# Mutating a minibinder against an archaeal HTH iclR-type protein

The binder covers two neighboring patches on its target, an archaeal HTH iclR-type domain-containing protein. One is a loop of aromatic and charged residues with its flanking helices. The other is a helical face bearing leucines and an isoleucine.

Target sequence: MVNLFLDFLGDNPTTRLLEFLITGREFDYSLTDMAKNAGIGWSTIHRILPRLIKQKIVVETREIGRAKLFKLNQKNEEVKKLIELYDGLLAKQLEQIKEKNLLVAAK

Starting binder, 92 residues: SQEEVEQQILEMIEALIELAKLLKEMEENPEDVSEEEIEELEQQIKEFMEKIVAEIKEFGSWILLKYFIVQAGRYSNPSLMNYIKKLRFEIQ

This is the structural model for those sequences.
């Protein structure tokens, strides 16, 4: 499995968007960028993003021209817990890769 | 081999993180370094990021890409962070 976060939580448009935003937690994105890179439909992101904003999981950061930009709200306590889960799963996967590579190199 | 390439990319990412930390330290202690030295290191880091992302793209590892984005984003200054964002969208 390539994506432990989605395997753990289930693979749906909301978890795909969260996974994308958590990976790029330091950046903001337009609606178009989020839909394209999370692999979710235009109508779908218009449905789910407002709920995430209402829950303070995502925040609007700035507006460039007519494009609004959005970012994961790292101040939100529930978001902090999601980040911890994501980082733990990623670290586990990286440890498995490093252990395998060390065994191969030792041969 | 595939495992040797994975290890090489991991080592490149770890080296990049150390360079990003050094750049941040230099920026926070400007009395120890010239502005030209800071600019030169920043450019070298951007070029190194390009090489790392190119290697990840050729290898095809989403895990290494995520690790790169998370770690590089954590330790990079604002200019480098904008560059990481650019590289992320180009790798699609």
């Amino acid at each position: 499995m390539v994506n432990l976060f989605l395997d753990f939580l289930g693979d749906n448009p909301t978890t795909r968007l969260l996974e994308f935003l958590i990976t790029g937690r330091e950046f903001d994105y337009s609606l178009t960028d989020m839909a394209k890179n999370a692999g979710i439909g235009w109508s779908t992101i218009h449905r789910i993003l407002p709920r995430l904003i209402k829950q303070k999981i995502v925040v609007e950061t700035r507006e460039i021209g007519r494009a609004k930009l959005f970012k994961l709200n790292q101040k939100n306590e529930e978001v902090k817990k999601l980040i911890e889960l994501y980082d733990g799963l990623l670290a586990k996967q990286l440890e498995q890769i490093k252990e395998k590579n060390l065994l191969v190199a030792a041969k | 081999s595939q495992e040797e390439v994975e290890q090489q990319i991991l080592e490149m990412i770890e080296a990049l993180i150390e360079l990003a930390k050094l750049l941040k330290e230099m920026e926070e202690n400007p009395e120890d370094v010239s502005e030209e030295e800071i600019e030169e290191l920043e450019q070298q880091i951007k070029e190194f990021m390009e090489k790392i992302v190119a290697e990840i793209k050729e290898f095809g590892s989403w895990i290494l890409l995520k690790y790169f984005i998370v770690q590089a984003g954590r330790y990079s200054n604002p200019s480098l962070m904008n560059y990481i964002k650019k590289l992320r969208f180009e790798i699609q």

All structures and outcomes here are computed, not measured. Each variant mutates the binder and is compared with the reference, the best design so far.

## Variant 1

Problem. On helix 3, K66 forms a salt bridge with target E19 and touches T23. On helix 4, F89 contacts target Y29, D33 and N37. True or false: K66Y/F89W would boost predicted affinity.

Solution. False; predicted affinity goes down. The variant cannot be placed reliably on the target, so its contacts are unknown. Lost charge or added bulk could be responsible.

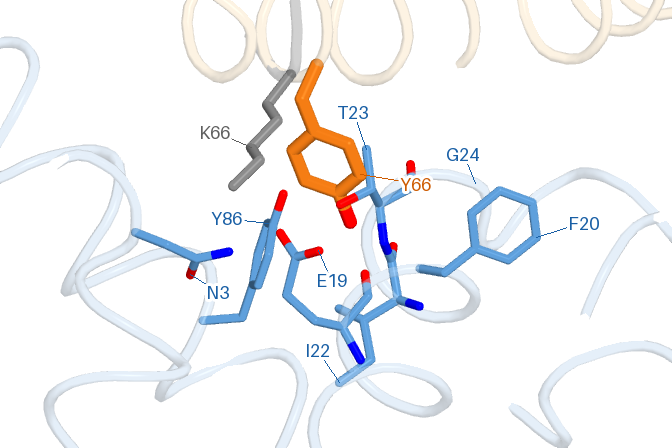
K66Y overlaid on the reference pose, with the old side chain gray, the new orange, and target residues including E19 and T23 blue. Here and below, any dashes link polar atoms that lie close in one sampled model; the text counts only contacts that most of the models share.

## Variant 2

Problem. On helix 4, I84 rests against target F27, and F89 against target Y29, D33 and N37. Is I84L/F89Y likely to make the binder stickier?

Solution. No, predicted binding is about unchanged. L84 still meets target F27, while Y89 hydrogen-bonds to target D33 but leaves N37. These conservative changes may roughly balance.

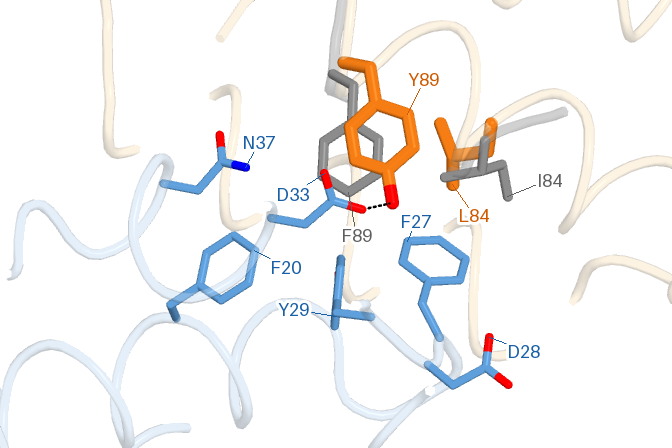
I84L/F89Y beside target F27, Y29, D33 and N37.

## Variant 3

Problem. On helix 4, K85 touches target F27 and Y29 and pairs with D28, near the like-charged R62. Binder R88 touches target F20 and T23, hydrogen-bonding to Y29 and the F20 backbone. Is K85A/R88W predicted to bind more tightly than the reference?

Solution. Yes, modelled binding is tighter, and this becomes the reference. A85 retains only target F27. W88 spreads across target F20, T23, G24 and F27 and hydrogen-bonds to Y29. Burying its broad ring plausibly helps, though the two mutations are not tested separately.

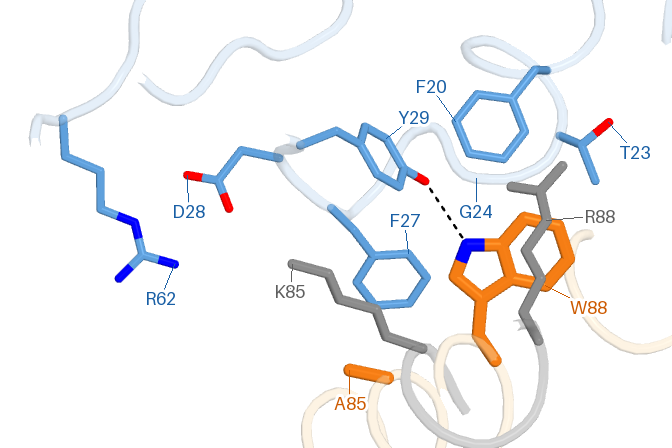
K85A/R88W with target F20, T23, F27 and Y29.

## Variant 4

Problem. Q2 on helix 1 has no lasting target contact, and A85 touches target F27. Describe the change in predicted affinity from Q2R/A85K.

Solution. Predicted affinity rises, and both mutations carry forward. R2 also lacks a steady partner. The restored K85 lies against target F27 and Y29, hydrogen-bonds to the D28 backbone and now pairs with D33. This suggests that lysine suits the site alongside binder W88, although R2 may contribute.

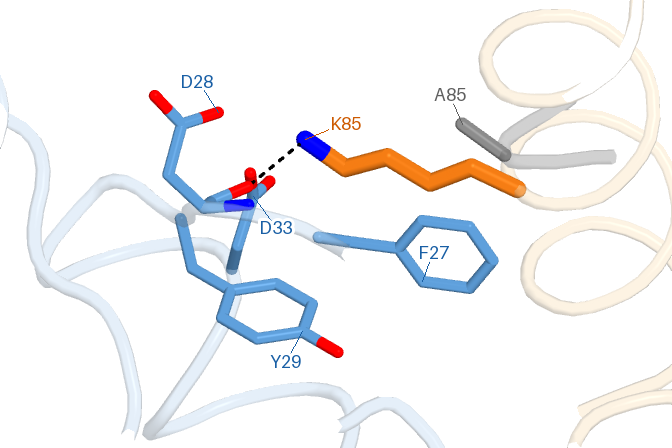
A85K among target F27, D28, Y29 and D33.

## Variant 5

Problem. I69 on helix 3 contacts target T23 and F27, while W88 covers target F20, T23, G24, F27 and Y29. True or false: I69S/W88M would boost predicted affinity.

Solution. False; predicted affinity drops sharply. S69 hydrogen-bonds to the backbone of target T23, but M88 holds no steady contact. One polar bond probably cannot replace so much nonpolar packing.

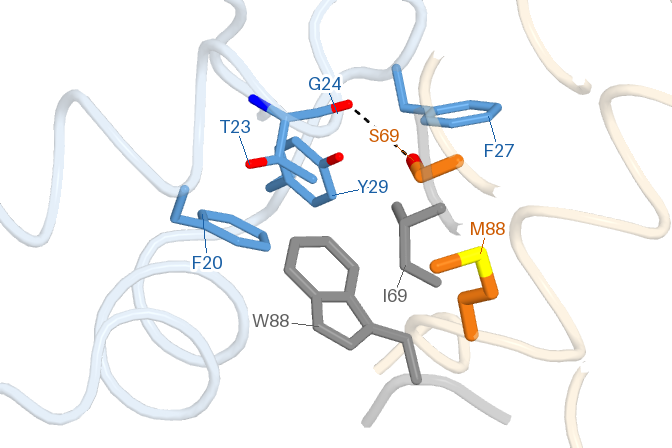
I69S/W88M facing target F20, T23 and F27.

## Variant 6

Problem. On helix 3, Y67 leans on target L94, and I69 on target T23 and F27. Is Y67L/I69L likely to make the binder stickier?

Solution. No, it is predicted to be less sticky. L67 only grazes target L90 and L94, and L69 loses target F27. Both leucines are hydrophobic, so reach and shape seem to matter too.

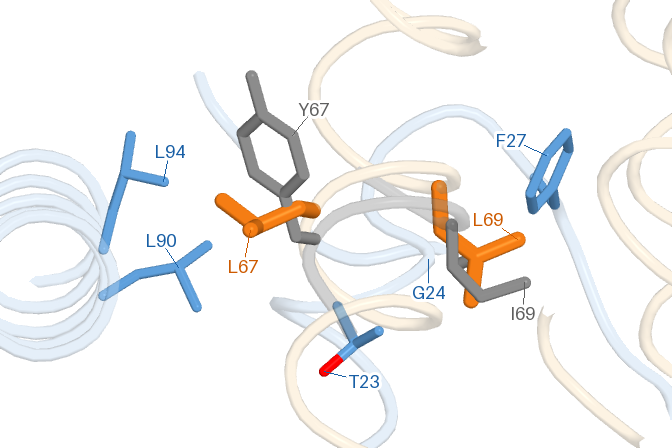
Y67L/I69L with target T23, F27, L90 and L94.

## Variant 7

Problem. I63 on helix 3 contacts target Q93 and L94, while N82 on helix 4 has no steady partner. Is I63V/N82D predicted to bind more tightly than the reference?

Solution. No, computed binding is essentially unchanged, and the reference stands. The smaller V63 keeps both contacts and D82 stays unengaged, which probably explains the tolerance.

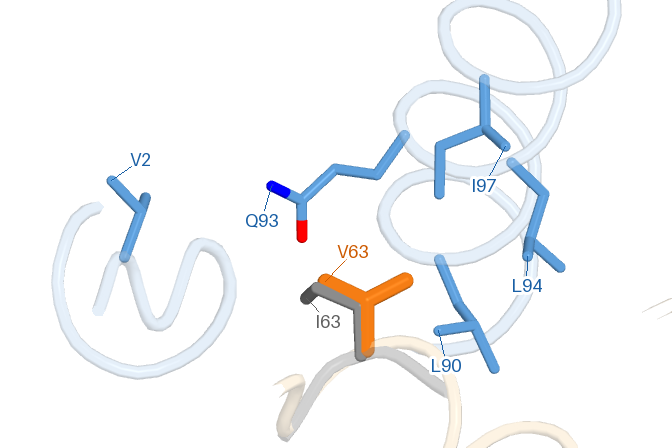
I63V near target Q93, L94 and I97.

## Variant 8

Problem. E6 on helix 1 touches target I97 and pairs with K100. Binder I69 contacts target T23 and F27. How does predicted affinity change with E6Y/I69K?

Solution. Predicted affinity falls steeply. Y6 meets target I97, K98 and the L94 backbone, but the salt bridge and some other helix 1 contacts vanish. K69 loses target F27. A charge in that nonpolar site may be costly, as may accommodating the tyrosine.

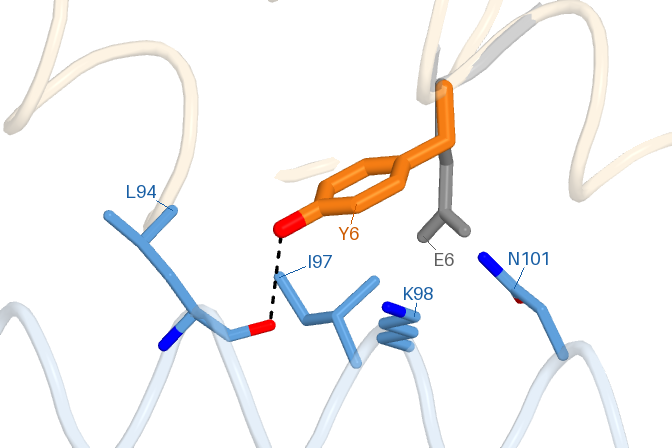
E6Y beside target L94, I97 and K98.

## Variant 9

Problem. E6 contacts target I97 and K100, while G73 on helix 3 just brushes target E26. True or false: E6V/G73S would boost predicted affinity.

Solution. True, predicted affinity goes up, giving a new reference. V6 sits against target I97 and K98, S73 against target E26 and F27, and binder L64 gains target L94. Closer packing from either mutation may outweigh the lost salt bridge.

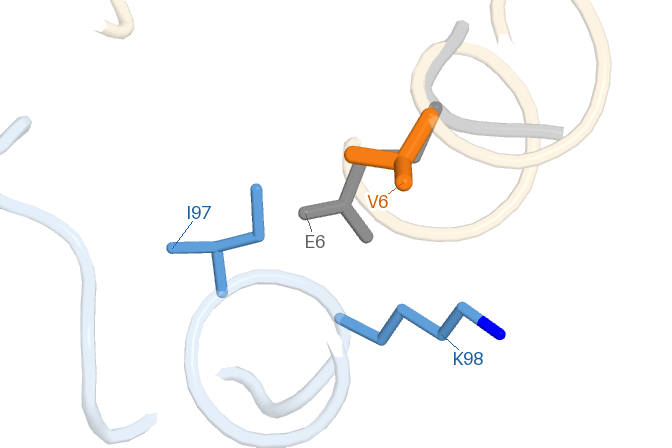
E6V next to target I97 and K98.

## Variant 10

Problem. Binder loop residue S61 grazes target I97, and W62 on helix 3 has no steady partner. Is S61R/W62Q likely to make the binder stickier?

Solution. No, it is expected to be less sticky. Neither new residue engages the target, so direct contacts do not explain the result. Losses elsewhere, including the bridge from K85 to target D33, suggest an indirect effect.

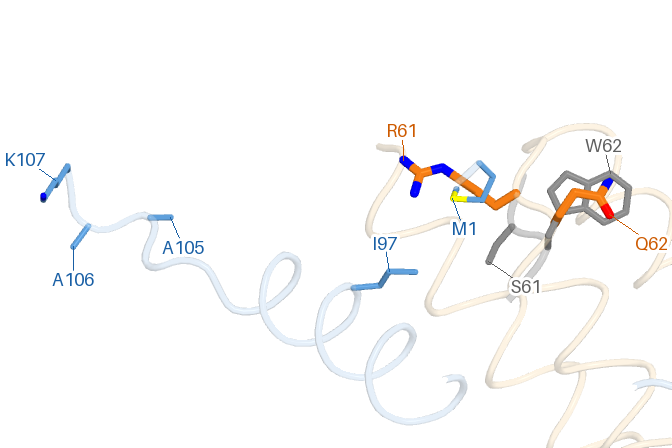
S61R/W62Q with target M1, I97 and A105.

## Variant 11

Problem. On helix 3, L64 contacts target L94 and I97, and V70 contacts target T23 and R25. Is L64F/V70T predicted to bind more tightly than the reference?

Solution. No; modelled binding is weaker. F64 keeps both partners, but T70 loses target R25. A hydroxyl replacing a methyl may suit that site poorly, or the larger ring may disturb the fit.

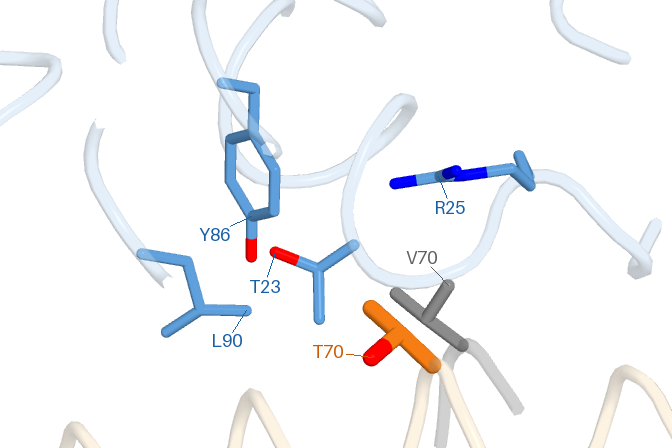
V70T near target T23 and R25.

## Variant 12

Problem. W62 lacks a steady partner, while F89 touches target F20, Y29, D33 and N37. Describe the change in predicted affinity from W62E/F89I.

Solution. Predicted affinity falls. E62 remains unengaged, and I89 keeps only target F20 and N37. A flat ring probably spans this patch better, although replacing W62 could also matter.

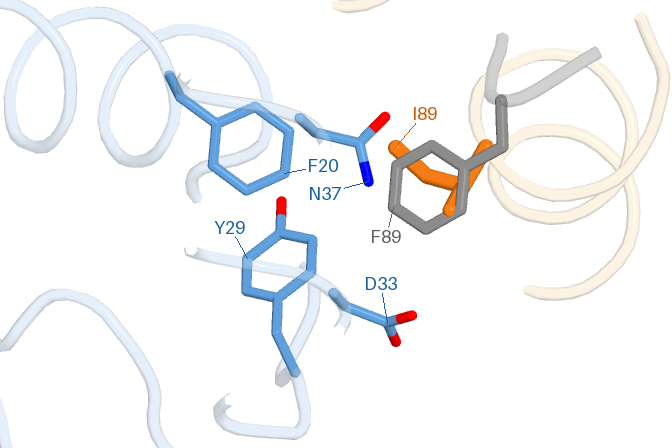
F89I facing target F20, Y29, D33 and N37.

## Variant 13

Problem. K66 pairs with target E19, and F89 covers the patch around target Y29. True or false: K66P/F89K would boost predicted affinity.

Solution. False; predicted affinity goes far down. P66 loses the salt bridge, only skims target T23 and Y86, and may distort helix 3. K89 pairs with target D33 but gives up the ring's packing, another likely cost.

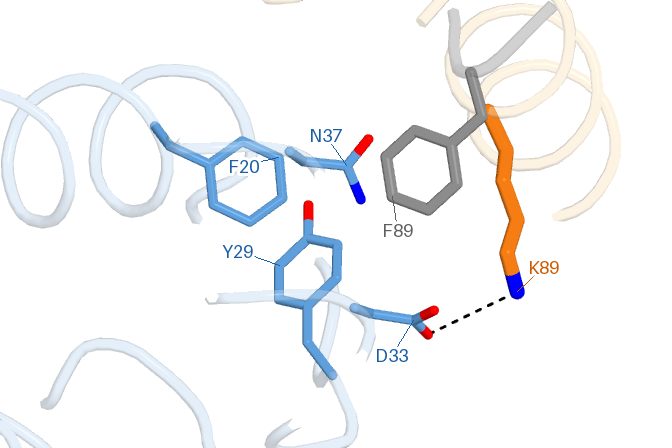
F89K beside target F20, Y29, D33 and N37.

## Variant 14

Problem. R2 brushes target I97, and W88 covers target F20, T23, G24, F27 and Y29. Is R2Q/W88Y likely to make the binder stickier?

Solution. No, the prediction is a less sticky binder. Q2 reaches target N101. Y88 hydrogen-bonds to the backbone of target F20 and keeps every partner except Y29. The smaller ring may fill the site less well, though losing R2 could contribute.

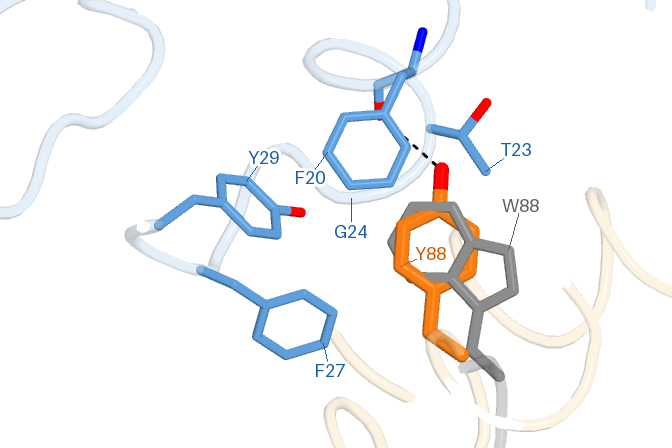
W88Y among target F20, T23, F27 and Y29.

## Variant 15

Problem. S61 lightly touches target I97, and K66 pairs with target E19. Is S61D/K66E predicted to bind more tightly than the reference?

Solution. No; computed binding is much weaker. D61 rests on target I97. E66 hydrogen-bonds to target N3 but lies close to the negative target E19. Turning attraction into repulsion is the likeliest cause, though it is not isolated here.

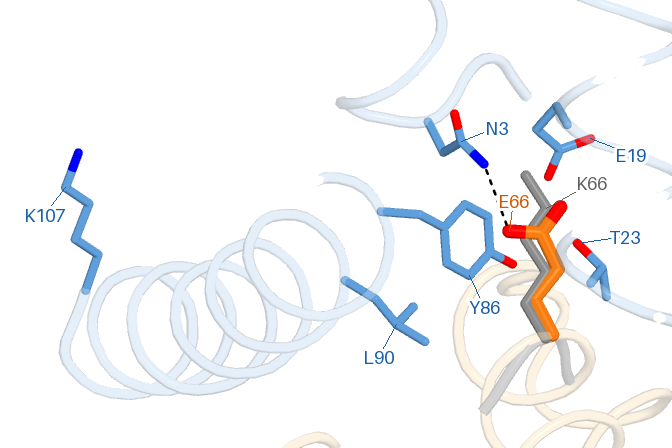
K66E near target N3, E19 and T23.

## Variant 16

Problem. Y67 lies against target L90 and L94, and V70 against target T23 and R25. How does predicted affinity change with Y67E/V70A?

Solution. Predicted affinity falls greatly. E67 keeps only target L94, and A70 scarcely reaches target T23 and R25. A charge beside leucines and a shortened side chain probably undermine helix 3's packing.

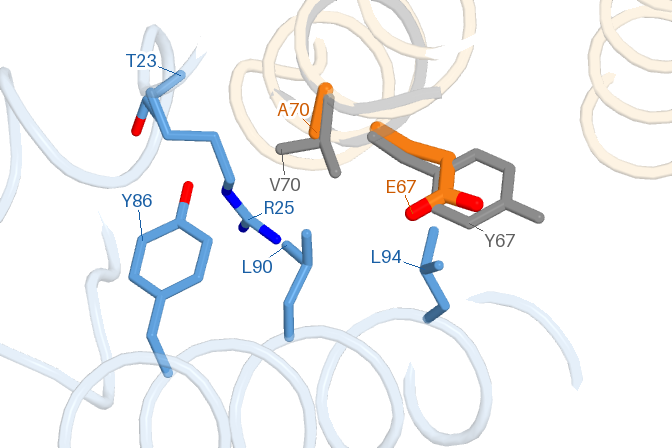
Y67E/V70A with target T23, R25, L90 and L94.

## What this target wants

The best design is variant 9, which differs from the start by Q2R/E6V/G73S/R88W. It is predicted to bind far better than the starting binder, with a confidently modelled interface.

Final sequence: SREEVVQQILEMIEALIELAKLLKEMEENPEDVSEEEIEELEQQIKEFMEKIVAEIKEFGSWILLKYFIVQASRYSNPSLMNYIKKLWFEIQ

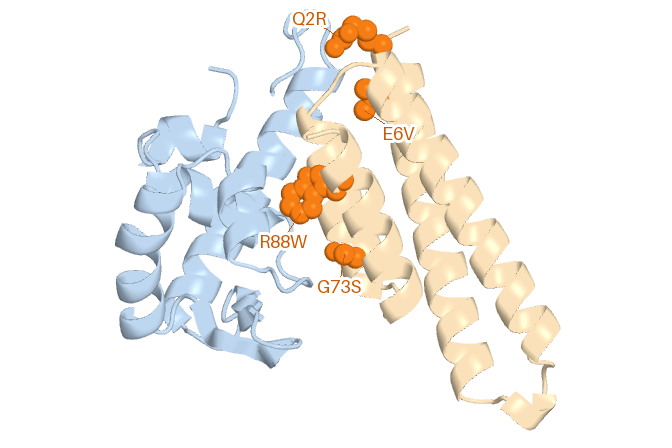
The final complex, with the target pale blue, the binder pale orange and the changed side chains as orange spheres.

On binder helix 4, the predictions favor tryptophan at 88 and phenylalanine or possibly tyrosine at 89, covering the region around target F20 and Y29. They also favor lysine at 85 near target D28 and D33. Binder I69, S73, M81 and I84 gather around target F27.

On helix 3, they favor a positive charge at 66 opposite target E19 and valine at 70 against target T23 and R25. Binder Y67 and aliphatic side chains at 63, 64 and helix 1 position 6 cover target L90, L94 and I97.

Because mutations come in pairs, single-position preferences remain inferences. The predictions tolerate I63V and I84L, but disfavor variants that remove the charge of K66, drop the rings at 67, 88 or 89, or make 69 or 70 polar.